Engineer: The target is a protein containing the C-terminal domain of large ribosomal subunit protein bL12, and the binder is an antibody Fv.

The target sequence, possibly just one domain of the protein: MEGEYFALVCDGVPILVVLTDTGPNLLEAVKVVSRHTGLSLWHSKLLLGDLPATLLDDVTGDRAERLITDLRTVGAAAEIRYR

The starting heavy and light chains: VH: EVKLEESGGGLVQPGGSMKLSCAASGFTFSNYKMDWVRQSPEKGLEWVAEILPKSMNYAIHYAESVKGRFTVSRDDSKSSVYLQMNSLRAEDTGIYYCSGVDGEYWGQGTLVTVSA VL: QVVLTQSPGIMSASPGEKVTITCSASSSVDFMYWFQQKPGTSPKLWIYSTSDLASGVPARFRGSGSGTSYSLTISRMEAEDAATYYCQQHSKNIRTFGGGTKLEIK

A model of the two together, with the target as the first chain:
Amino acid sequence: MEGEYFALVCDGVPILVVLTDTGPNLLEAVKVVSRHTGLSLWHSKLLLGDLPATLLDDVTGDRAERLITDLRTVGAAAEIRYR
Amino acid sequence: EVKLEESGGGLVQPGGSMKLSCAASGFTFSNYKMDWVRQSPEKGLEWVAEILPKSMNYAIHYAESVKGRFTVSRDDSKSSVYLQMNSLRAEDTGIYYCSGVDGEYWGQGTLVTVSA
Amino acid sequence: QVVLTQSPGIMSASPGEKVTITCSASSSVDFMYWFQQKPGTSPKLWIYSTSDLASGVPARFRGSGSGTSYSLTISRMEAEDAATYYCQQHSKNIRTFGGGTKLEIK
């Protein structure tokens, strides 16, 4: 009835997180990106200077949603894209 | 649950070569940059090299002190990063750490001793 | 390329004293990291993005600064704070560490 079918349908679909707007405070968006990507603060700042920017590739929906949520709290915008 | 384990250290003569390995687990290795950092009593902590993830074209940067002698590489399928060290000098002696997620995780280090 | 100079190199503090460790950069940087290391262990990220405490770091620690002048402050020294502290920066694809400050308990 549930469980196994749903898991198989959702499994294996590549998810990208793409930043489209850094929002009103670049520094706060840089910190969020650095925490979620593991890139240095300097590199994260460089990355956010060239939008749209792919922040995460081939990640779980849970990880993608956490990043998007954290970016939203600082006024930035990112979206999930499917390959 | 994140674990970084360095291996391959030991005693080597000046001018010799050695390859260090770092095996990673507990995170999606292919999405993160990795660093090599070494430590000696004389110099303290000294950054050696970084290798960026595939999303950043695997870009590589070295400290000036090791350029031309050391080569960093990674194998995402094995969740591993490597450091090939050639033309070793006494000043390369130290504990070599791999580090990930912008300094969040560190291995326990592997000792490299360059001595006659 | 950016040289980080820590001061002092070694210091002692009694329990309850305020401790300040400084890190001076040879040219301006946007961010400073701090690491704590105890003998026989790997470095631990202690302060991130100049002022953000890493997970599990006691609230008595504070990071501050900008440009070429940065500091780590302990409002009230505790015995467990005895360690070596390193500042570190990353810019222009190069990561550099300060020389470390060994903090001892009196």

Where is the site?

Analyst: It centres on a loop, Gly38 to Ser40, and the helices on either side, with Arg63 nearby. All structures and binding outcomes here come from computational prediction, not measurement. Numbering is sequential along each chain; binder residues are marked heavy or light, and unmarked ones are the target's.

Engineer: The first round is heavy Asn31Glu/Val101Asn. In CDR-H1, heavy Asn31 only grazes the area around Arg63, while heavy Val101 in CDR-H3 rests on Gly38. What happens?

Analyst: Predicted affinity falls, so the starting design remains the baseline. Heavy Glu31 forms a salt bridge with Arg63, but heavy Asn101 hardly reaches Gly38, and heavy Asp102 loses its backbone hydrogen bond to that glycine. The looser hold on the loop may outweigh the new bridge.

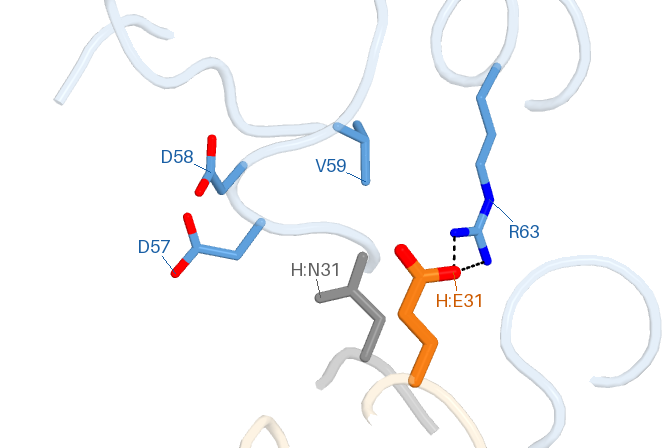
Heavy Asn31Glu beside Asp57, Asp58, Val59 and Arg63, with the old side chain gray, the new one orange and target residues blue. Dashes in these pictures mark polar contacts in a single prediction; only those that persist from model to model count as bonds in the text.

Engineer: What about heavy Tyr32Arg/Lys33Gln? The tyrosine lies against Thr37, Gly38 and Arg63, hydrogen-bonding to the arginine, and the lysine contacts Leu39.

Analyst: Predicted affinity rises, making this the baseline. Heavy Arg32 hydrogen-bonds to the Thr37 backbone, and heavy Gln33 to the Ser40 backbone while keeping Leu39. Heavy Glu50 also meets His43. These gains plausibly offset having two arginines, heavy Arg32 and Arg63, close together.

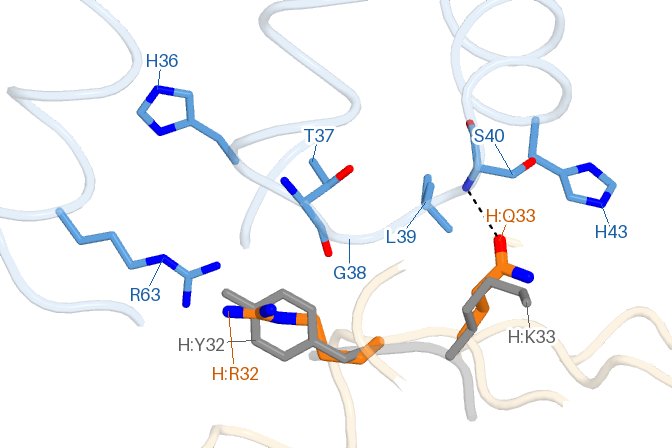
Heavy Tyr32Arg/Lys33Gln with Thr37, Gly38, Leu39, Ser40 and Arg63.

Engineer: In CDR-L1, take light Phe31Ser/Tyr33Asn. The phenylalanine covers Leu27, Val30, Lys31 and Leu41; the tyrosine touches Leu41 and hydrogen-bonds to its backbone.

Analyst: Predicted affinity falls sharply, and the pair is dropped. The binder can't be placed reliably, so the new contacts are unknown. Two small polar residues probably leave this hydrophobic patch poorly covered.

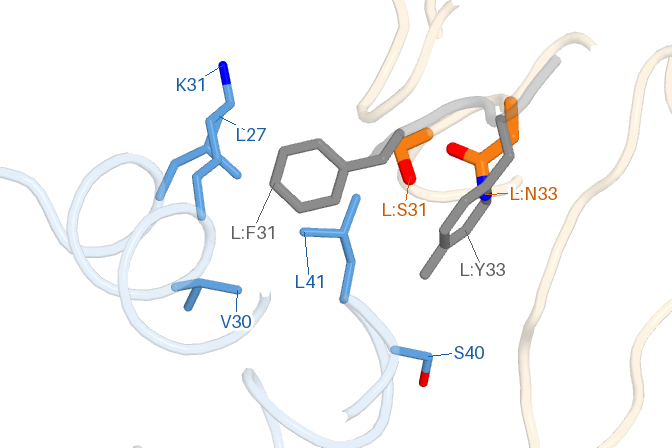
Light Phe31Ser/Tyr33Asn with Leu27, Val30, Lys31 and Leu41.

Engineer: And heavy Gln33Glu/Pro53Gln? The glutamine has its Leu39 contact and Ser40 backbone bond, and the proline, in CDR-H2, also leans on Leu39.

Analyst: Both join the baseline, as predicted affinity rises. Heavy Glu33 keeps those contacts, adds a second hydrogen bond to Ser40 and reaches His43; heavy Gln53 only skims the loop. Heavy Asp102 takes over from light Tyr33 in bonding to the Leu41 backbone, and the close approach of the two arginines disappears. A carboxylate likely suits Ser40's donor groups, though the swaps aren't separated.

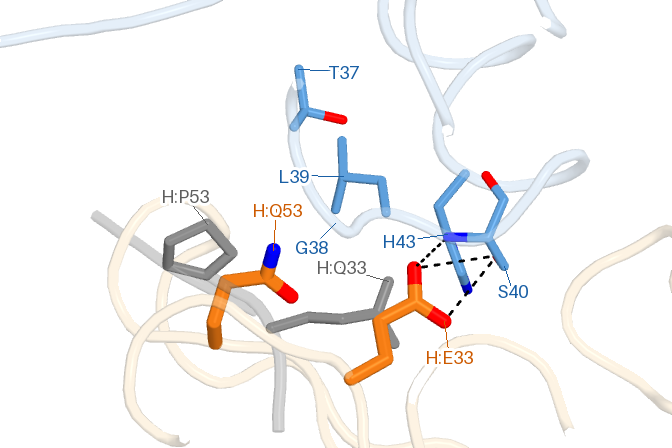
Heavy Gln33Glu/Pro53Gln with Thr37, Gly38, Leu39, Ser40 and His43.

Engineer: Light Phe31Tyr adds a hydroxyl to the ring lying over Leu27, Val30, Lys31 and Leu41. Does it matter?

Analyst: Predicted affinity is about level, so the phenylalanine stays. The tyrosine keeps that packing and hydrogen-bonds to the Leu27 backbone. That bond may only repay the cost of taking the hydroxyl out of water.

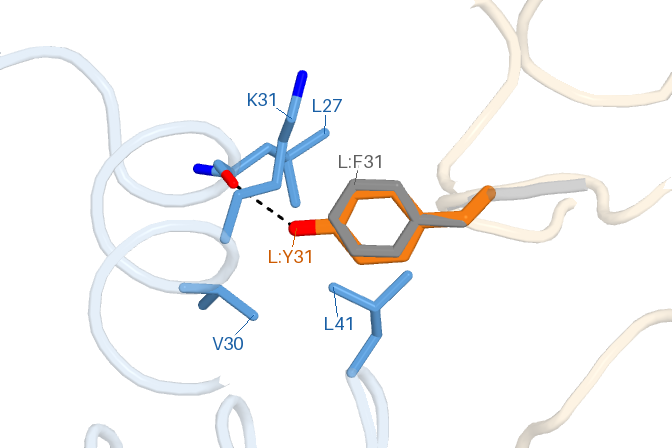
Light Phe31Tyr with Leu27, Val30, Lys31 and Leu41.

Engineer: How about heavy Asn31Thr/light Ser91Gly? The asparagine brushes Thr37, Gly38 and Arg63, and the serine, in CDR-L3, sits against Trp42.

Analyst: There is little change in predicted affinity, and neither is kept. The threonine is similarly marginal, and the glycine scarcely touches Trp42, suggesting that the serine's packing adds little.

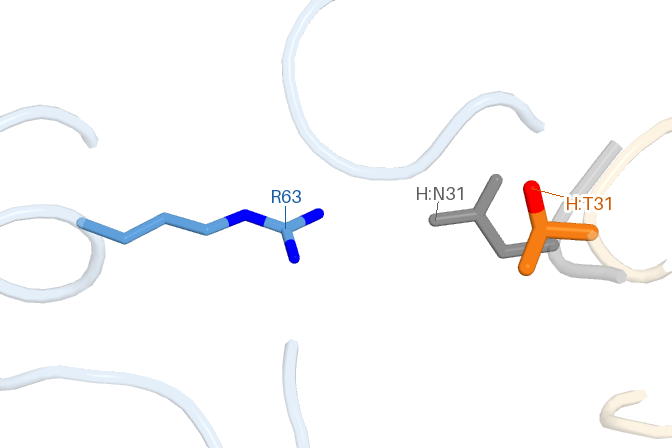
Heavy Asn31Thr near Arg63.

Engineer: Next is heavy Asn31Gln/light His90Leu. The asparagine has only those faint contacts, while the histidine, in CDR-L3, hydrogen-bonds to Ser40 and contacts Trp42.

Analyst: Predicted affinity falls, and the baseline stands. Heavy Gln31 remains on the fringe; light Leu90 keeps Trp42 but cannot make the hydrogen bond. That loss might contribute, but heavy Gln53 gains a bond to the Thr37 backbone, so the contacts leave the cause unclear.

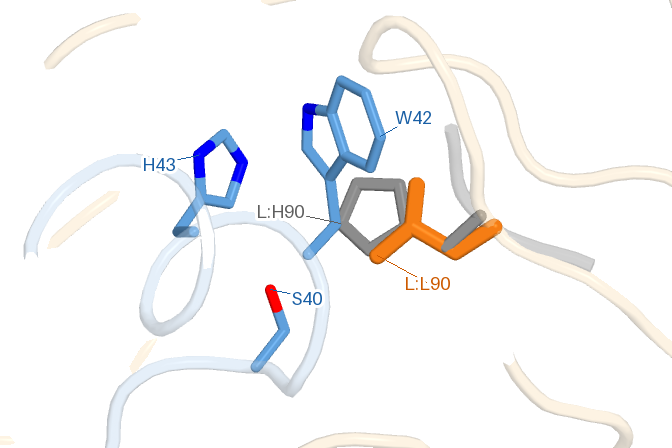
Light His90Leu with Ser40, Trp42 and His43.

Engineer: Consider heavy Gln53Leu/light Lys92Glu. The glutamine skims Thr37 to Leu39, and the CDR-L3 lysine just brushes Trp42.

Analyst: Predicted affinity holds steady, so the baseline does too. Heavy Leu53 settles against Leu39, while light Glu92 is as peripheral as the lysine. The charge reversal probably passes unnoticed because neither residue has a charged partner.

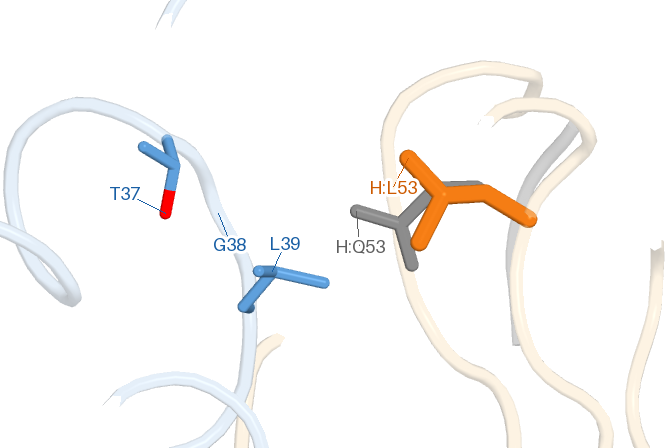
Heavy Gln53Leu with Thr37, Gly38 and Leu39.

Engineer: What does light His90Val/Ser91Leu do? Both old residues touch Trp42, and the histidine bonds to Ser40.

Analyst: It leaves predicted affinity about the same and isn't adopted. Both new side chains contact Trp42. The Ser40 bond goes and CDR-L1 loses some packing, while heavy Glu33 and heavy Gln53 gain bonds to the loop backbone, perhaps compensating. The histidine's bond looks dispensable here, so its loss alone may not explain the result with light Leu90.

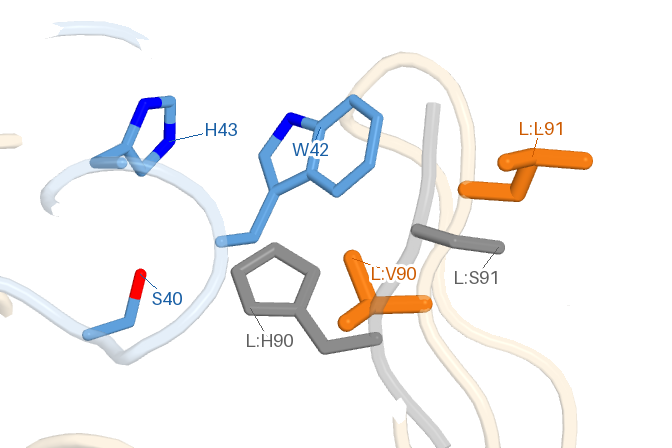
Light His90Val/Ser91Leu with Ser40, Trp42 and His43.

Engineer: Light Phe31Leu replaces the ring spanning Leu27, Val30, Lys31 and Leu41 with a branched side chain. What follows?

Analyst: No real shift in predicted affinity, and no new baseline. The leucine contacts only Leu41, and light Tyr48 loses a hydrogen bond to Ser34, while the heavy chain gains loop contacts. Covering Leu41 may be enough at this position.

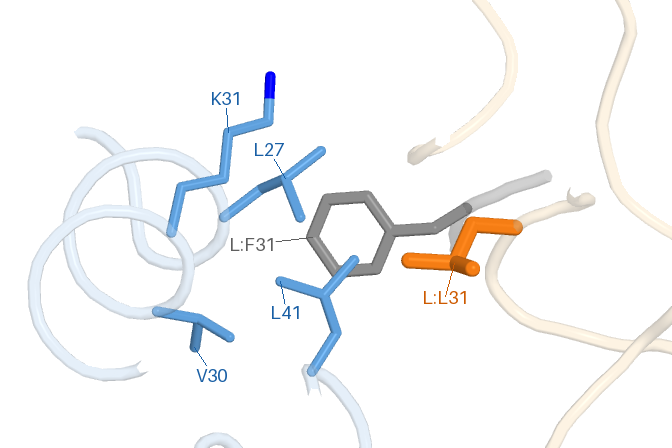
Light Phe31Leu with Leu27, Val30, Lys31 and Leu41.

Engineer: And light Phe31Tyr/Tyr48Glu? The phenylalanine covers that same patch, and the framework tyrosine bonds to Ser34 and touches Leu41.

Analyst: Again predicted affinity hardly moves, and the pair is set aside. Light Tyr31 bonds to the Leu27 backbone as before, while light Glu48 finds no lasting contact. Since light Phe31Tyr alone is neutral, the framework tyrosine seems to contribute little.

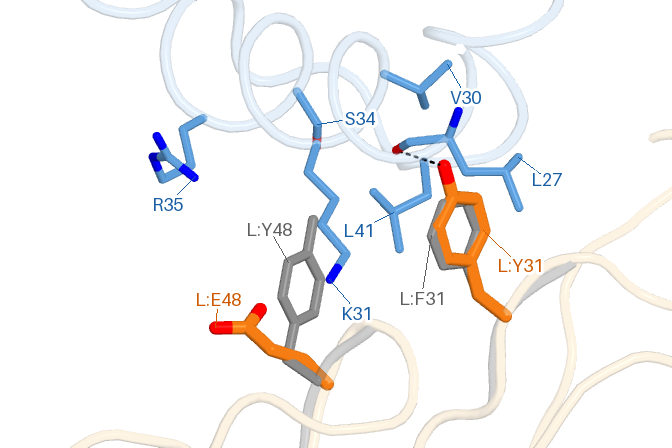
Light Phe31Tyr/Tyr48Glu with Leu27, Lys31, Ser34, Arg35 and Leu41.

Engineer: Now heavy Glu33His/light Asp30Phe. The glutamate bonds twice to Ser40 and touches Leu39 and His43. The aspartate, in CDR-L1, contacts Leu27 and forms a salt bridge with Lys45.

Analyst: This time predicted affinity falls, so both acids stay. Heavy His33 only grazes the site. Light Phe30 lies against Leu26, Leu27 and Lys45 but cannot pair with the charge. Either loss could be responsible, and the added hydrophobic contact apparently doesn't make up for it.

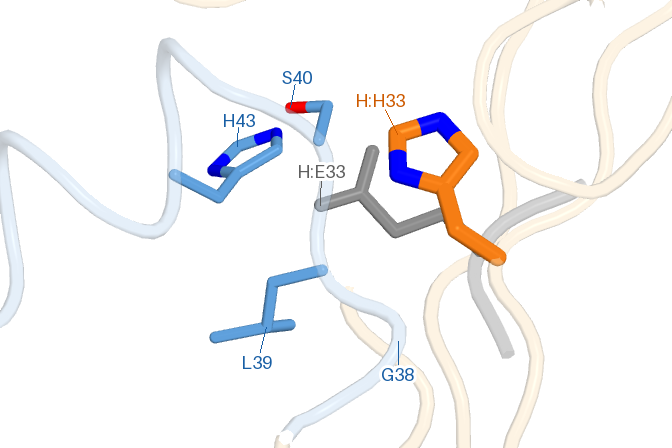
Heavy Glu33His with Gly38, Leu39, Ser40 and His43.

Engineer: What about light Asp30Lys alone, at the residue that touches Leu27 and pairs with Lys45?

Analyst: Predicted affinity falls a long way, and the swap is rejected. The lysine has no stable target contact, and neighbouring light Phe31 slips off Val30 and Lys31. Replacing attraction to Lys45 with repulsion likely unsettles this part of the interface.

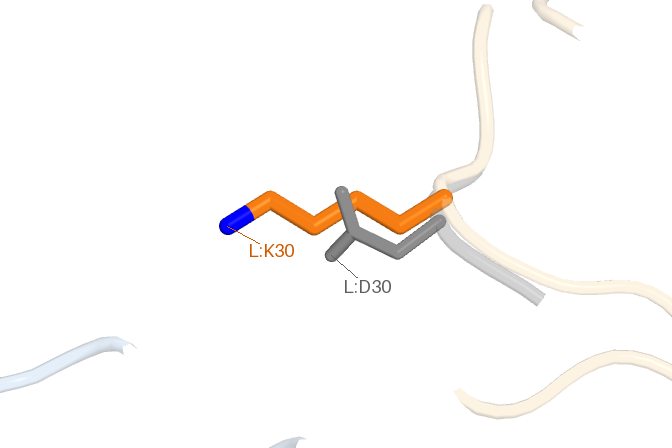
Light Asp30Lys, with the old binder laid onto the new pose and no target residue close enough to draw.

Engineer: Take heavy Asn31Glu by itself, where the asparagine brushes Thr37, Gly38 and Arg63.

Analyst: Predicted affinity rises, and it becomes the baseline. The glutamate forms a salt bridge with Arg63, and heavy Gln53 bonds to the Thr37 backbone. Charge pairing is the likely benefit, since neutral residues hardly engage here. That points to heavy Val101Asn as the first round's problem, although the surrounding residues now differ.

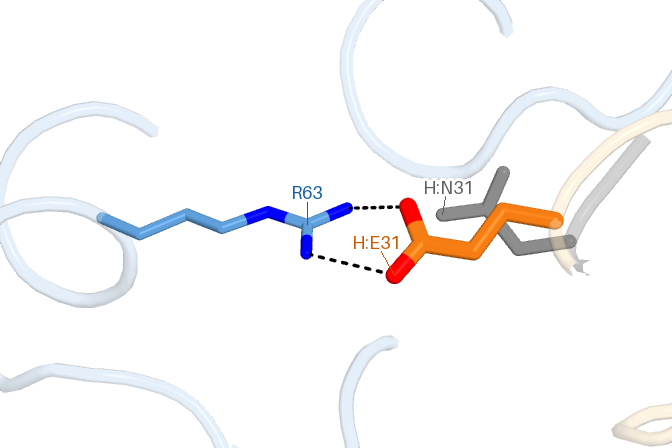
Heavy Asn31Glu with Arg63.

Engineer: How does light Tyr33Met/Lys92Arg fare? The tyrosine rests on Leu41, and the lysine is at the edge of Trp42.

Analyst: With predicted affinity essentially unchanged, neither is carried forward. The methionine still covers Leu41, and the arginine stays peripheral. A nonpolar side chain seems able to stand in for the ring.

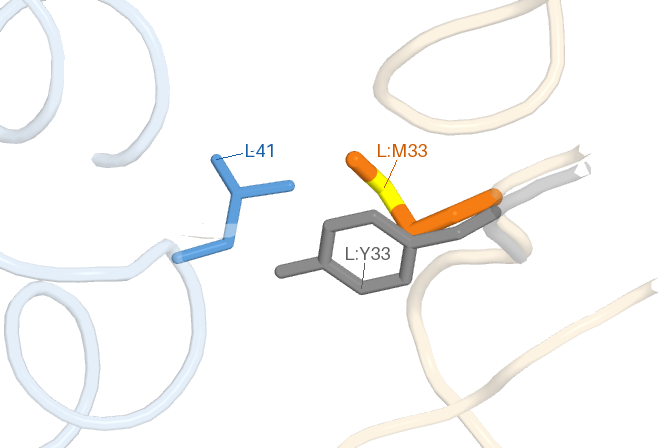
Light Tyr33Met with Leu41.

Engineer: And heavy Glu31Asn/light Ser91Asp? The glutamate pairs with Arg63, and the serine contacts Trp42.

Analyst: Predicted affinity falls, leaving the baseline in place. The salt bridge disappears, along with heavy Gln53's bond to Thr37, while light Asp91 still touches Trp42. Undoing the earlier gain could explain this, though the aspartate's share is unknown.

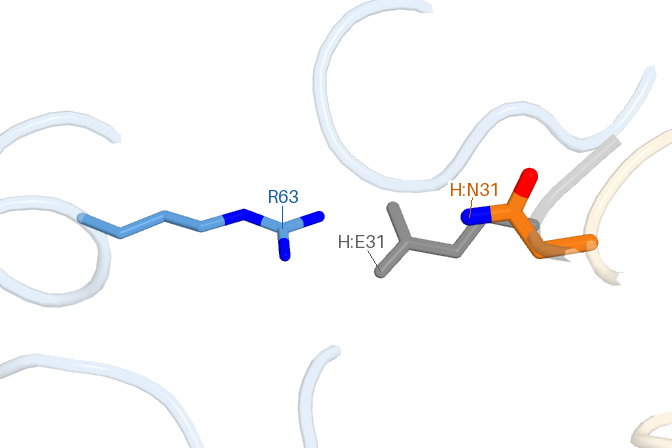
Heavy Glu31Asn near Arg63.

Engineer: On this baseline, what does light Phe31Leu do? The ring still spans Leu27, Val30, Lys31 and Leu41.

Analyst: Predicted affinity stays about where it is, so the phenylalanine remains. The leucine again holds only Leu41, and light His90 loses its Ser40 bond. Both the wider packing and that bond appear optional.

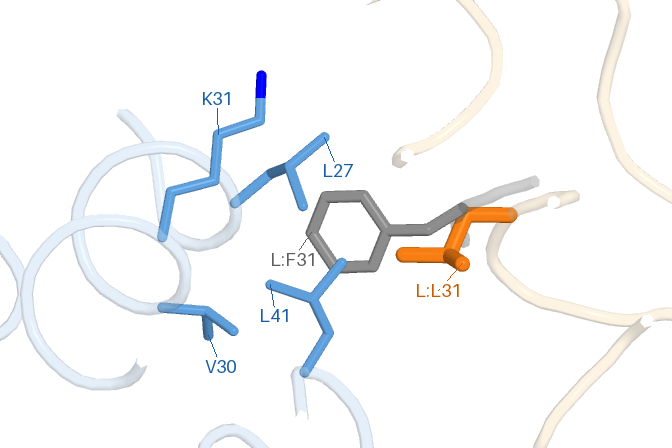
Light Phe31Leu with Leu27, Val30, Lys31 and Leu41.

Engineer: Which design is best overall?

Analyst: The one with heavy Asn31Glu/Tyr32Arg/Lys33Glu/Pro53Gln and the original light chain. Its predicted affinity is far above the start's, and its interface is modelled with confidence.

Its sequences: VH: EVKLEESGGGLVQPGGSMKLSCAASGFTFSEREMDWVRQSPEKGLEWVAEILQKSMNYAIHYAESVKGRFTVSRDDSKSSVYLQMNSLRAEDTGIYYCSGVDGEYWGQGTLVTVSA VL: QVVLTQSPGIMSASPGEKVTITCSASSSVDFMYWFQQKPGTSPKLWIYSTSDLASGVPARFRGSGSGTSYSLTISRMEAEDAATYYCQQHSKNIRTFGGGTKLEIK

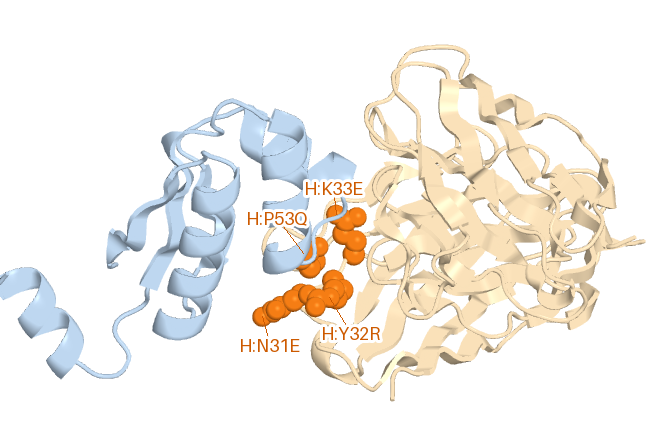
The whole final complex, with the target pale blue, the binder pale orange and side chains that differ from the start as orange spheres.

Engineer: So what does this target want from a binder?

Analyst: The predictions favor acids at three places: heavy Glu31 facing Arg63, light Asp30 facing Lys45, and heavy Glu33 accepting hydrogen bonds from Ser40. The first two are supported by single swaps. Glu at heavy 33 arrives in a pair, as do heavy Arg32 and heavy Gln53, which lie along Thr37 and Gly38, so their separate contributions are uncertain.

They also favor hydrophobic cover over Leu41: Phe, Tyr or Leu at light 31, and Tyr or Met at light 33. CDR-L3, around Trp42, accepts several side chains without a predicted gain.

Above all, they argue against a positive charge at light 30 and against making light 31 and 33 both small and polar. More tentatively, they favor keeping heavy Val101 beside the loop.